A tryptophan sits just ahead of the two active-site cysteines of bacterial thioredoxin, and the 81-residue minibinder discussed here was modelled against the surface around it. All structures and effects below came from computation, so they are plausible predictions that no experiment has checked.

Target sequence: MDHPLHLRCPHCEAMNRLPAARLGEAPNCGRCGQPLLDGRPVELGDADFDAAVGAHPLPVLVDFWAPWCGPCRAMAPAFEQAGRALAGRALLVKVNSDDNPQLAARFGIRSIPTLVRLERGEETDRHSGAIPAQSIQQFARAAG

Starting binder: RDEFYDVEIRFRFGRKLPDGERVVRYRRFPAEPGGIFRRLHEEILRILRREYERRGLPFDPDDEAFFDPNSAEVRFEPVRR

Predicted structure:
Amino acid sequence: MDHPLHLRCPHCEAMNRLPAARLGEAPNCGRCGQPLLDGRPVELGDADFDAAVGAHPLPVLVDFWAPWCGPCRAMAPAFEQAGRALAGRALLVKVNSDDNPQLAARFGIRSIPTLVRLERGEETDRHSGAIPAQSIQQFARAAG
Amino acid sequence: RDEFYDVEIRFRFGRKLPDGERVVRYRRFPAEPGGIFRRLHEEILRILRREYERRGLPFDPDDEAFFDPNSAEVRFEPVRR
């Protein structure tokens, strides 16, 4: 019936637990009161990635980036724009590769930025290189 | 155990040295599993510091005026054992 989900608040970073059936109801964070699923990318790392995305029922789009990477920084606004367009239909995640070597190793990241699409915790596609918001949205959708 | 990479780093210095450009290539560059990004960051900073010091100029690793991140192109590929 309901599957409990663990969603990190993109505003205060609190971990929230809610039934999957409530994803379409614009749920608010229990700690700060702000929207959990407003499309803002969530920063995750080695310690909290699996709890947040491991069995997530929506597509998850992960942006592997680093602060010294100009193309990564140039893509950030497009990733945020895509997130707003995908609100409630995909979870957008950012992983700082400098600080999260276990995730970088696990996903075999060979260049940045790299976008990885996960479905139920399993990688289904990836793209290396910066792309515009419309392309990010197309990449996130299972049915093109 | 360390992993090894063939690496190419191409970047421009920041506004403090606007005509500065560097292309650096390494074979068998070492990093811990998943640590290649931090190691590359450290190497870029090392090159910048050395270059500014060679010219008698100050260097601040926290100031983007010394490094143009929009010009940074980094390629790396694991080397077979």
């Amino acid at each position: 019936m309901d599957h409990p989900l663990h969603l990190r608040c993109p505003h205060c970073e609190a971990m929230n637990r809610l039934p999957a059936a409530r994803l379409g109801e614009a749920p608010n964070c229990g700690r700060c009161g702000q929207p959990l699923l407003d499309g803002r990318p969530v920063e995750l790392g080695d310690a909290d990635f699996d709890a947040a995305v491991g069995a997530h029922p929506l597509p998850v789009l992960v942006d592997f980036w680093a602060p010294w990477c100009g193309p990564c920084r140039a893509m950030a606004p497009a990733f945020e724009q895509a997130g707003r367009a995908l609100a409630g239909r995909a979870l957008l995640v950012k992983v700082n590769s400098d600080d999260n070597p276990q995730l970088a190793a696990r996903f075999g990241i060979r260049s940045i930025p790299t976008l990885v699409r996960l479905e139920r915790g399993e990688e289904t596609d990836r793209h290396s290189g910066a792309i515009p918001a419309q392309s990010i949205q197309q990449f996130a959708r299972a049915a093109g | 155990r360390d992993e090894f990479y063939d690496v190419e780093i191409r970047f421009r210095f920041g506004r403090k040295l606007p005509d500065g450009e560097r292309v650096v290539r390494y074979r068998r560059f070492p990093a811990e599993p998943g640590g290649i990004f931090r190691r590359l960051h450290e190497e870029i900073l090392r090159i910048l510091r050395r270059e500014y010091e060679r010219r008698g100029l100050p260097f601040d690793p926290d100031d983007e005026a010394f490094f143009d991140p929009n010009s940074a192109e980094v390629r790396f590929e694991p080397v077979r054992r």

In the starting model, binder residues Phe37, Leu40, His41 and Ile44 in the helix, Phe67 in a loop and Val74 in the third strand gathered around the target's Trp68. Each variant was compared with the parent sequence, meaning the best design up to that point.

The first variant changed binder histidine 41 to leucine. The histidine lay against the target's Trp68 and hydrogen-bonded to its Asp98. Predicted affinity decreased sharply, and no reliable binding mode emerged. Leucine cannot donate a side-chain hydrogen bond, so it probably left the aspartate without a partner.

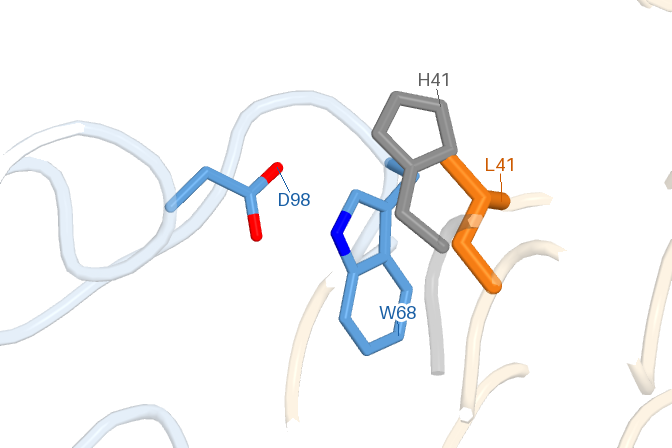
Histidine 41 to leucine beside target Trp68 and Asp98, with the old side chain in gray, the new one in orange and target residues in blue. Only one of the repeated predictions is pictured each time, with dashes for its possible hydrogen bonds; the text follows the consensus of the predictions, so the two can differ.

Next came phenylalanine 37 to tyrosine, at a helix position nestled among the target's Trp68, Ser97, Ala104, Ile109 and Ile112. The swap was predicted to be strongly deleterious, and the binder could not be placed with confidence. Tyrosine adds only a hydroxyl, which suggests that this largely nonpolar pocket had little tolerance for extra size or polarity.

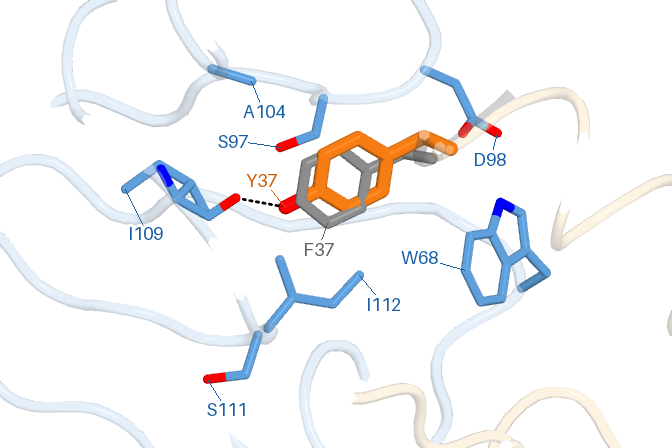
Phenylalanine 37 to tyrosine among target residues including Trp68, Ala104, Ile109 and Ile112.

Three strand swaps were then combined: phenylalanine 4 to leucine, arginine 75 to serine and glutamate 77 to aspartate. None of the original residues touched the target consistently. Predicted affinity decreased, and the binding geometry became uncertain. The contacts did not explain this, and no single swap could be blamed.

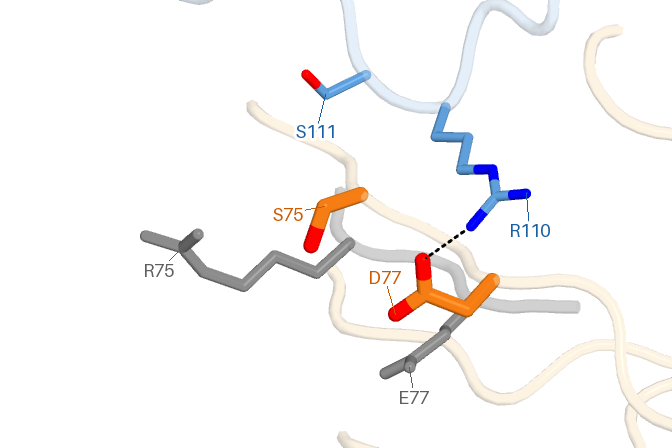
Arginine 75 to serine and glutamate 77 to aspartate, with target Arg110 and Ser111.

Another variant took arginine 38 to valine in the helix. The arginine formed a salt bridge with the target's Asp99 and a hydrogen bond to the backbone of its Asp98. This was predicted to be deleterious. There was no dependable complex to inspect, but losing a positive charge beside two aspartates was a likely cause.

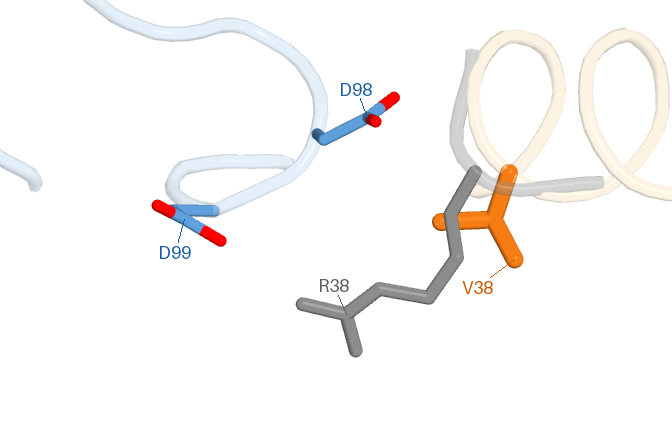
Arginine 38 to valine beside target Asp98 and Asp99.

Glycine 34 to valine, histidine 41 to arginine and arginine 75 to serine were tried together. Gly34, in a loop, grazed the target's Ser97, Pro101, Ala104 and Ala105, His41 engaged its Trp68 and Asp98, and Arg75 had no lasting partner. Predicted affinity decreased.

Val34 rested on target Pro101 and Gln102, Arg41 kept only Trp68, and Ser75 brushed Arg110 and Ser111. Binder Glu73 also reached target Pro71, and binder Phe76 gained a backbone hydrogen bond with target Arg110. The lost bond to Asp98 may have outweighed these additions, though the swaps were not separated.

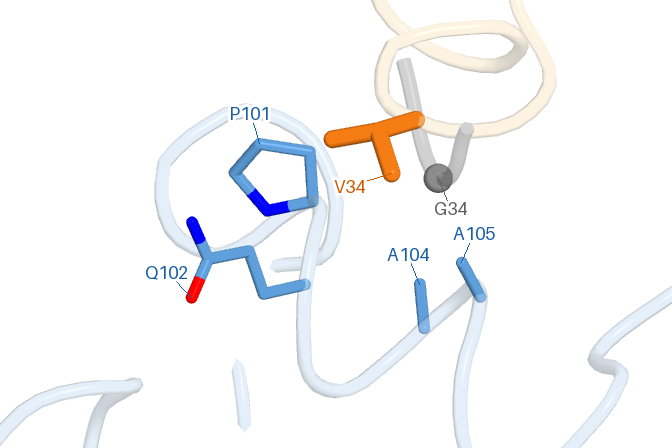
Glycine 34 to valine with target Pro101, Gln102, Ala104 and Ala105.

Phenylalanine 37 to histidine replaced the ring lying between the target's Trp68, Ile109 and Ile112. A large decrease in affinity was predicted, with no trustworthy docked structure. The smaller, polar ring was presumably a poor match for those hydrophobic neighbors.

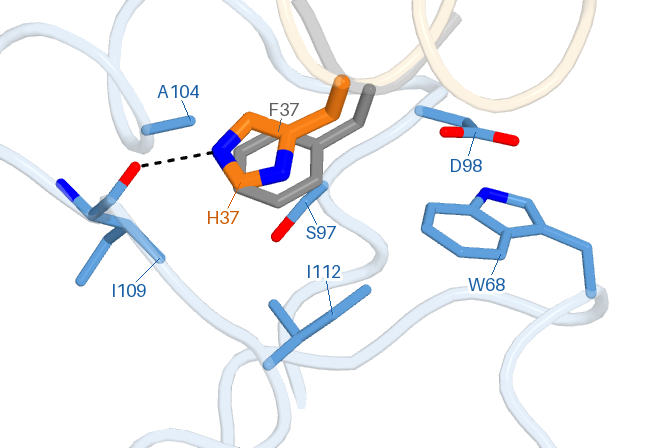
Phenylalanine 37 to histidine, with target residues including Trp68, Ser97, Ile109 and Ile112.

In the loop before the third strand, the next swap was proline 69 to glutamate. The proline leaned on the target's Arg73 and shared a backbone hydrogen bond with its Gly70. Predicted affinity increased, and this variant became the parent sequence.

Glu69 itself made no persistent contact, but its neighbors gained some. Binder Asp68 formed a salt bridge with target Arg73, the backbone of binder Phe67 hydrogen-bonded to the same arginine, and binder Ala72 paired backbone to backbone with target Trp68. Meanwhile, binder Arg38 lost its bond to target Asp98. Removing proline's rigid ring may have let the loop settle more favorably.

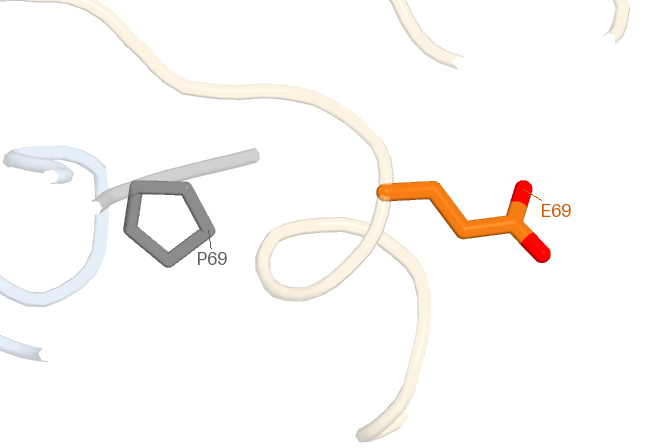
Proline 69 to glutamate, with the old binder superimposed on the new pose.

Glutamate 73 to arginine reversed a charge in the binder's third strand, where the glutamate lay against the target's Pro71. The swap was predicted to be neutral and was not kept. Arginine made the same contact, so this packing probably depended little on charge.

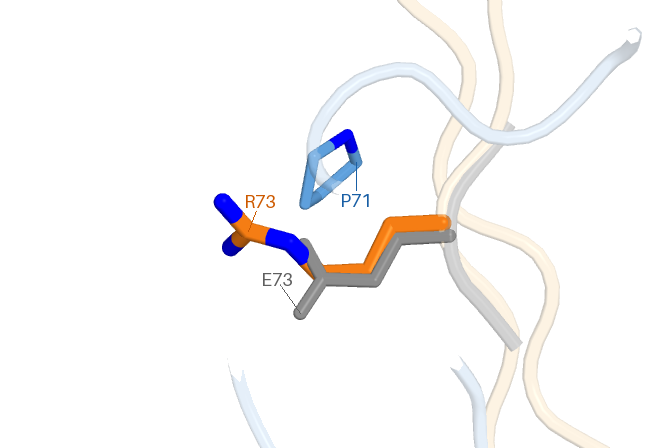
Binder glutamate 73 to arginine next to target Pro71.

The following variant combined glutamate 3 to aspartate, histidine 41 to arginine and arginine 75 to serine. Glu3, in the first strand, had no regular target contact. His41 touched target Trp68 and hydrogen-bonded to Asp98, while Arg75 skimmed target Arg110 and Ser111. The set was predicted to be beneficial, and all three swaps entered the parent sequence.

Arg41 lay against both Trp68 and Asp98, without histidine's hydrogen bond, and contacts at the other two positions were unchanged. A positive charge near the aspartate may have helped, but no swap was isolated. Two of them had already appeared in a deleterious set, so their company or the rearranged loop apparently mattered.

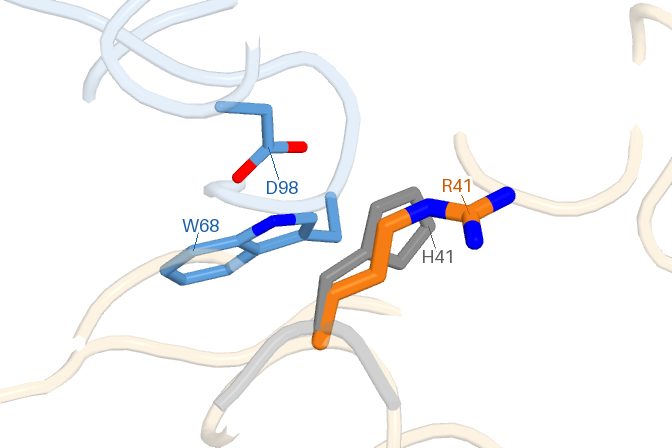
Histidine 41 to arginine beside target Trp68 and Asp98.

Arginine 41 to phenylalanine then put an aromatic ring at that same contact with target Trp68 and Asp98. Predicted affinity decreased. Phenylalanine still touched both, but a nonpolar ring was probably a poorer neighbor for the carboxylate, in line with the leucine result.

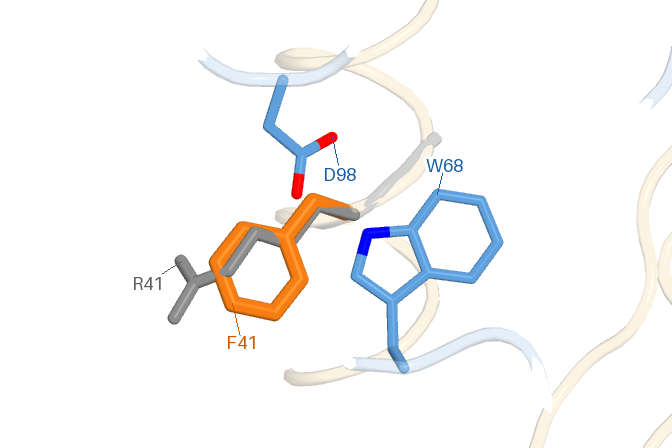
Arginine 41 to phenylalanine beside target Trp68 and Asp98.

Glycine 34 to valine was next tried alone, at a point when the glycine made only glancing contact with target Pro101. It was predicted to be beneficial and joined the parent sequence. Valine sat against the target's Pro101 and Gln102, likely covering helix surface that glycine could not. Its earlier appearance in a deleterious trio had thus been a poor guide to its effect here.

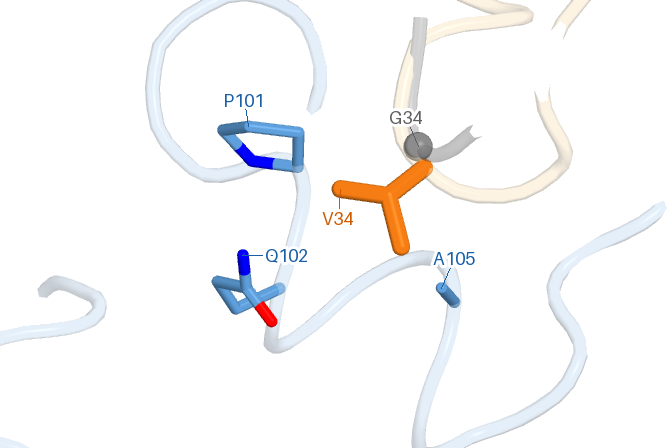
Glycine 34 to valine with target Pro101, Gln102 and Ala105.

Alanine 72 to asparagine altered the third-strand residue whose backbone paired with that of target Trp68. Predicted affinity decreased steeply. Asn72 still hydrogen-bonded to the Trp68 backbone, but its own backbone now paired with target Gly70, and binder Arg41 no longer packed against target Asp98. The larger side chain may have nudged the binder out of position.

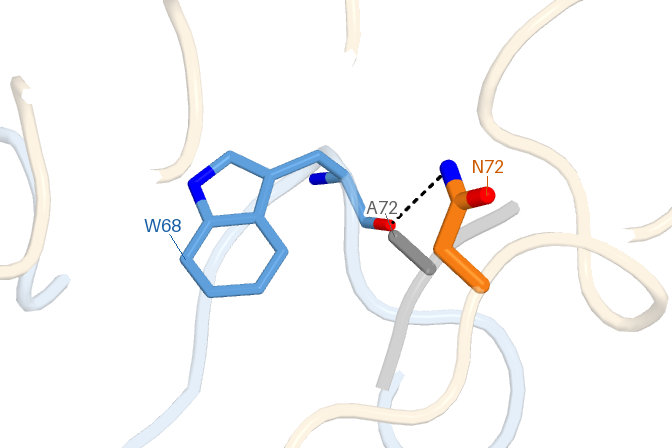
Alanine 72 to asparagine next to target Trp68.

Isoleucine 44 to tryptophan, phenylalanine 67 to glutamine and valine 74 to tryptophan came as a group. All three original residues touched target Trp68, and Phe67 also contacted the target's Pro67 and Arg73. The variant was predicted to be highly deleterious and gave no convincing complex. Two bulky rings and a polar amide plausibly spoiled the fit around Trp68, although their individual shares were unknown.

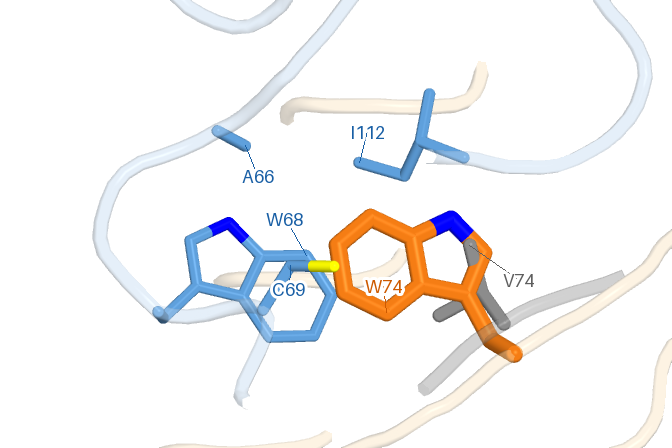
Valine 74 to tryptophan with target Ala66, Trp68, Cys69 and Ile112.

Proline 33 to valine changed a loop residue that only just reached the target's Ala105. Predicted affinity was essentially unchanged, and the parent sequence stayed as it was. Valine made the same faint contact, consistent with a position at the rim of the interface.

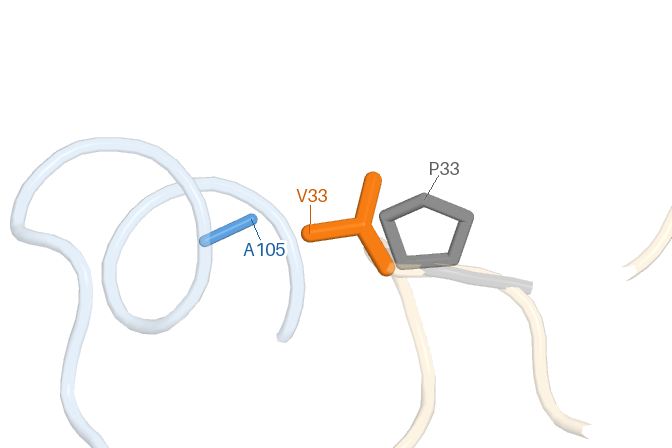
Proline 33 to valine near target Ala105.

Another variant joined phenylalanine 37 to tryptophan, arginine 41 to valine and phenylalanine 76 to tyrosine. Phe37 occupied its pocket, Arg41 touched target Trp68 and by now formed a salt bridge with Asp98, and Phe76 lay along target Arg110. A large decrease in affinity was predicted.

Trp37 hydrogen-bonded to the target's Asp98 and Ser97 backbone but lost its Ala104 and Ile109. Val41 kept only target Trp68, and binder Val34 came away from target Pro101. Tyr76 retained its contacts and added a bond to the target's Ile109 backbone. The new hydrogen bonds apparently could not make up for the lost packing and salt bridge.

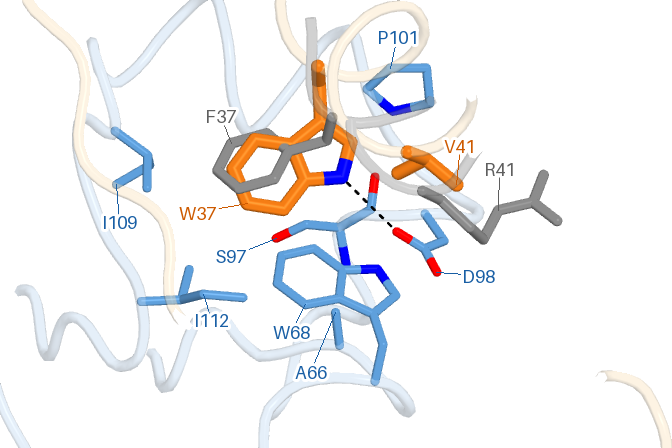
Phenylalanine 37 to tryptophan and arginine 41 to valine, with target residues including Trp68, Ser97, Asp98 and Ile112.

Phenylalanine 37 to histidine was repeated on the updated parent sequence, where the phenyl ring had the same pocket contacts as before. It was predicted to be deleterious, though less severely this time. His37 touched the target's Ser97, Ala104 and Ile109 and hydrogen-bonded to the Ile109 backbone, but lost Trp68 and Ile112. Again, a polar bond seemed a poor trade for filling the pocket.

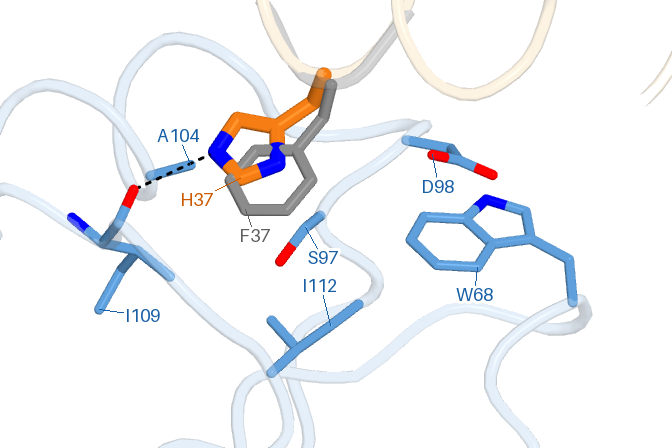
Phenylalanine 37 to histidine among target residues including Trp68, Ala104, Ile109 and Ile112.

Aspartate 2 to arginine, near the binder's N-terminus, was combined with arginine 22 to proline and arginine 25 to proline in the second strand. None of the old residues had a stable target contact. Predicted affinity decreased greatly. The new residues had none either, so the cause was probably indirect. Proline lacks the backbone NH used in strand pairing, and two of them may have disturbed the sheet.

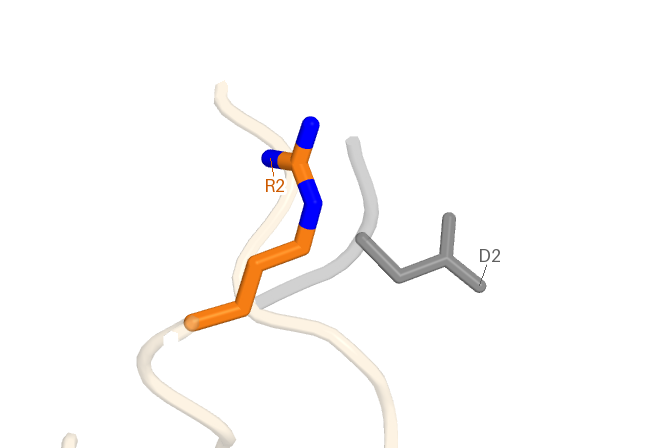
Aspartate 2 to arginine, with the old binder superimposed on the new pose.

The best design overall carried glutamate 3 to aspartate, glycine 34 to valine, histidine 41 to arginine, proline 69 to glutamate and arginine 75 to serine. Its predicted affinity was far above that of the starting binder, and its interface was modelled with confidence.

Final binder: RDDFYDVEIRFRFGRKLPDGERVVRYRRFPAEPVGIFRRLREEILRILRREYERRGLPFDPDDEAFFDENSAEVSFEPVRR

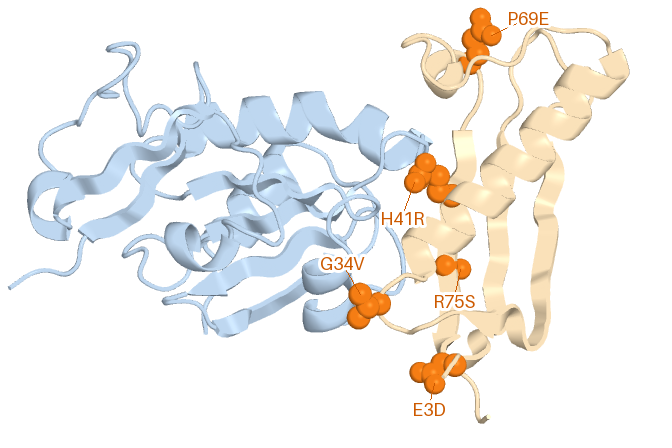
The final complex, with the target in pale blue, the binder in pale orange and side chains that differ from the start as orange spheres.

For this target, the predictions favored a hydrophobic cradle around its Trp68, including binder Ile44, Phe67 and Val74, with phenylalanine at position 37 reaching toward the target's Ala104, Ile109 and Ile112. Beside target Asp98 they favored positive, hydrogen-bonding side chains at binder positions 38 and 41, and against target Pro101 and Gln102 a valine at 34. Glutamate was preferred to proline at binder position 69, with neighboring Asp68 pairing with target Arg73. Binder Ala72 and Phe76 supplied backbone bonds to target Trp68 and Arg110, while binder positions 33 and 73 each tolerated the swap tried.

The predictions argued against polar or larger rings at binder position 37, nonpolar residues at 38 or 41, asparagine at 72, wholesale changes to the cradle and, less certainly, prolines in the second strand.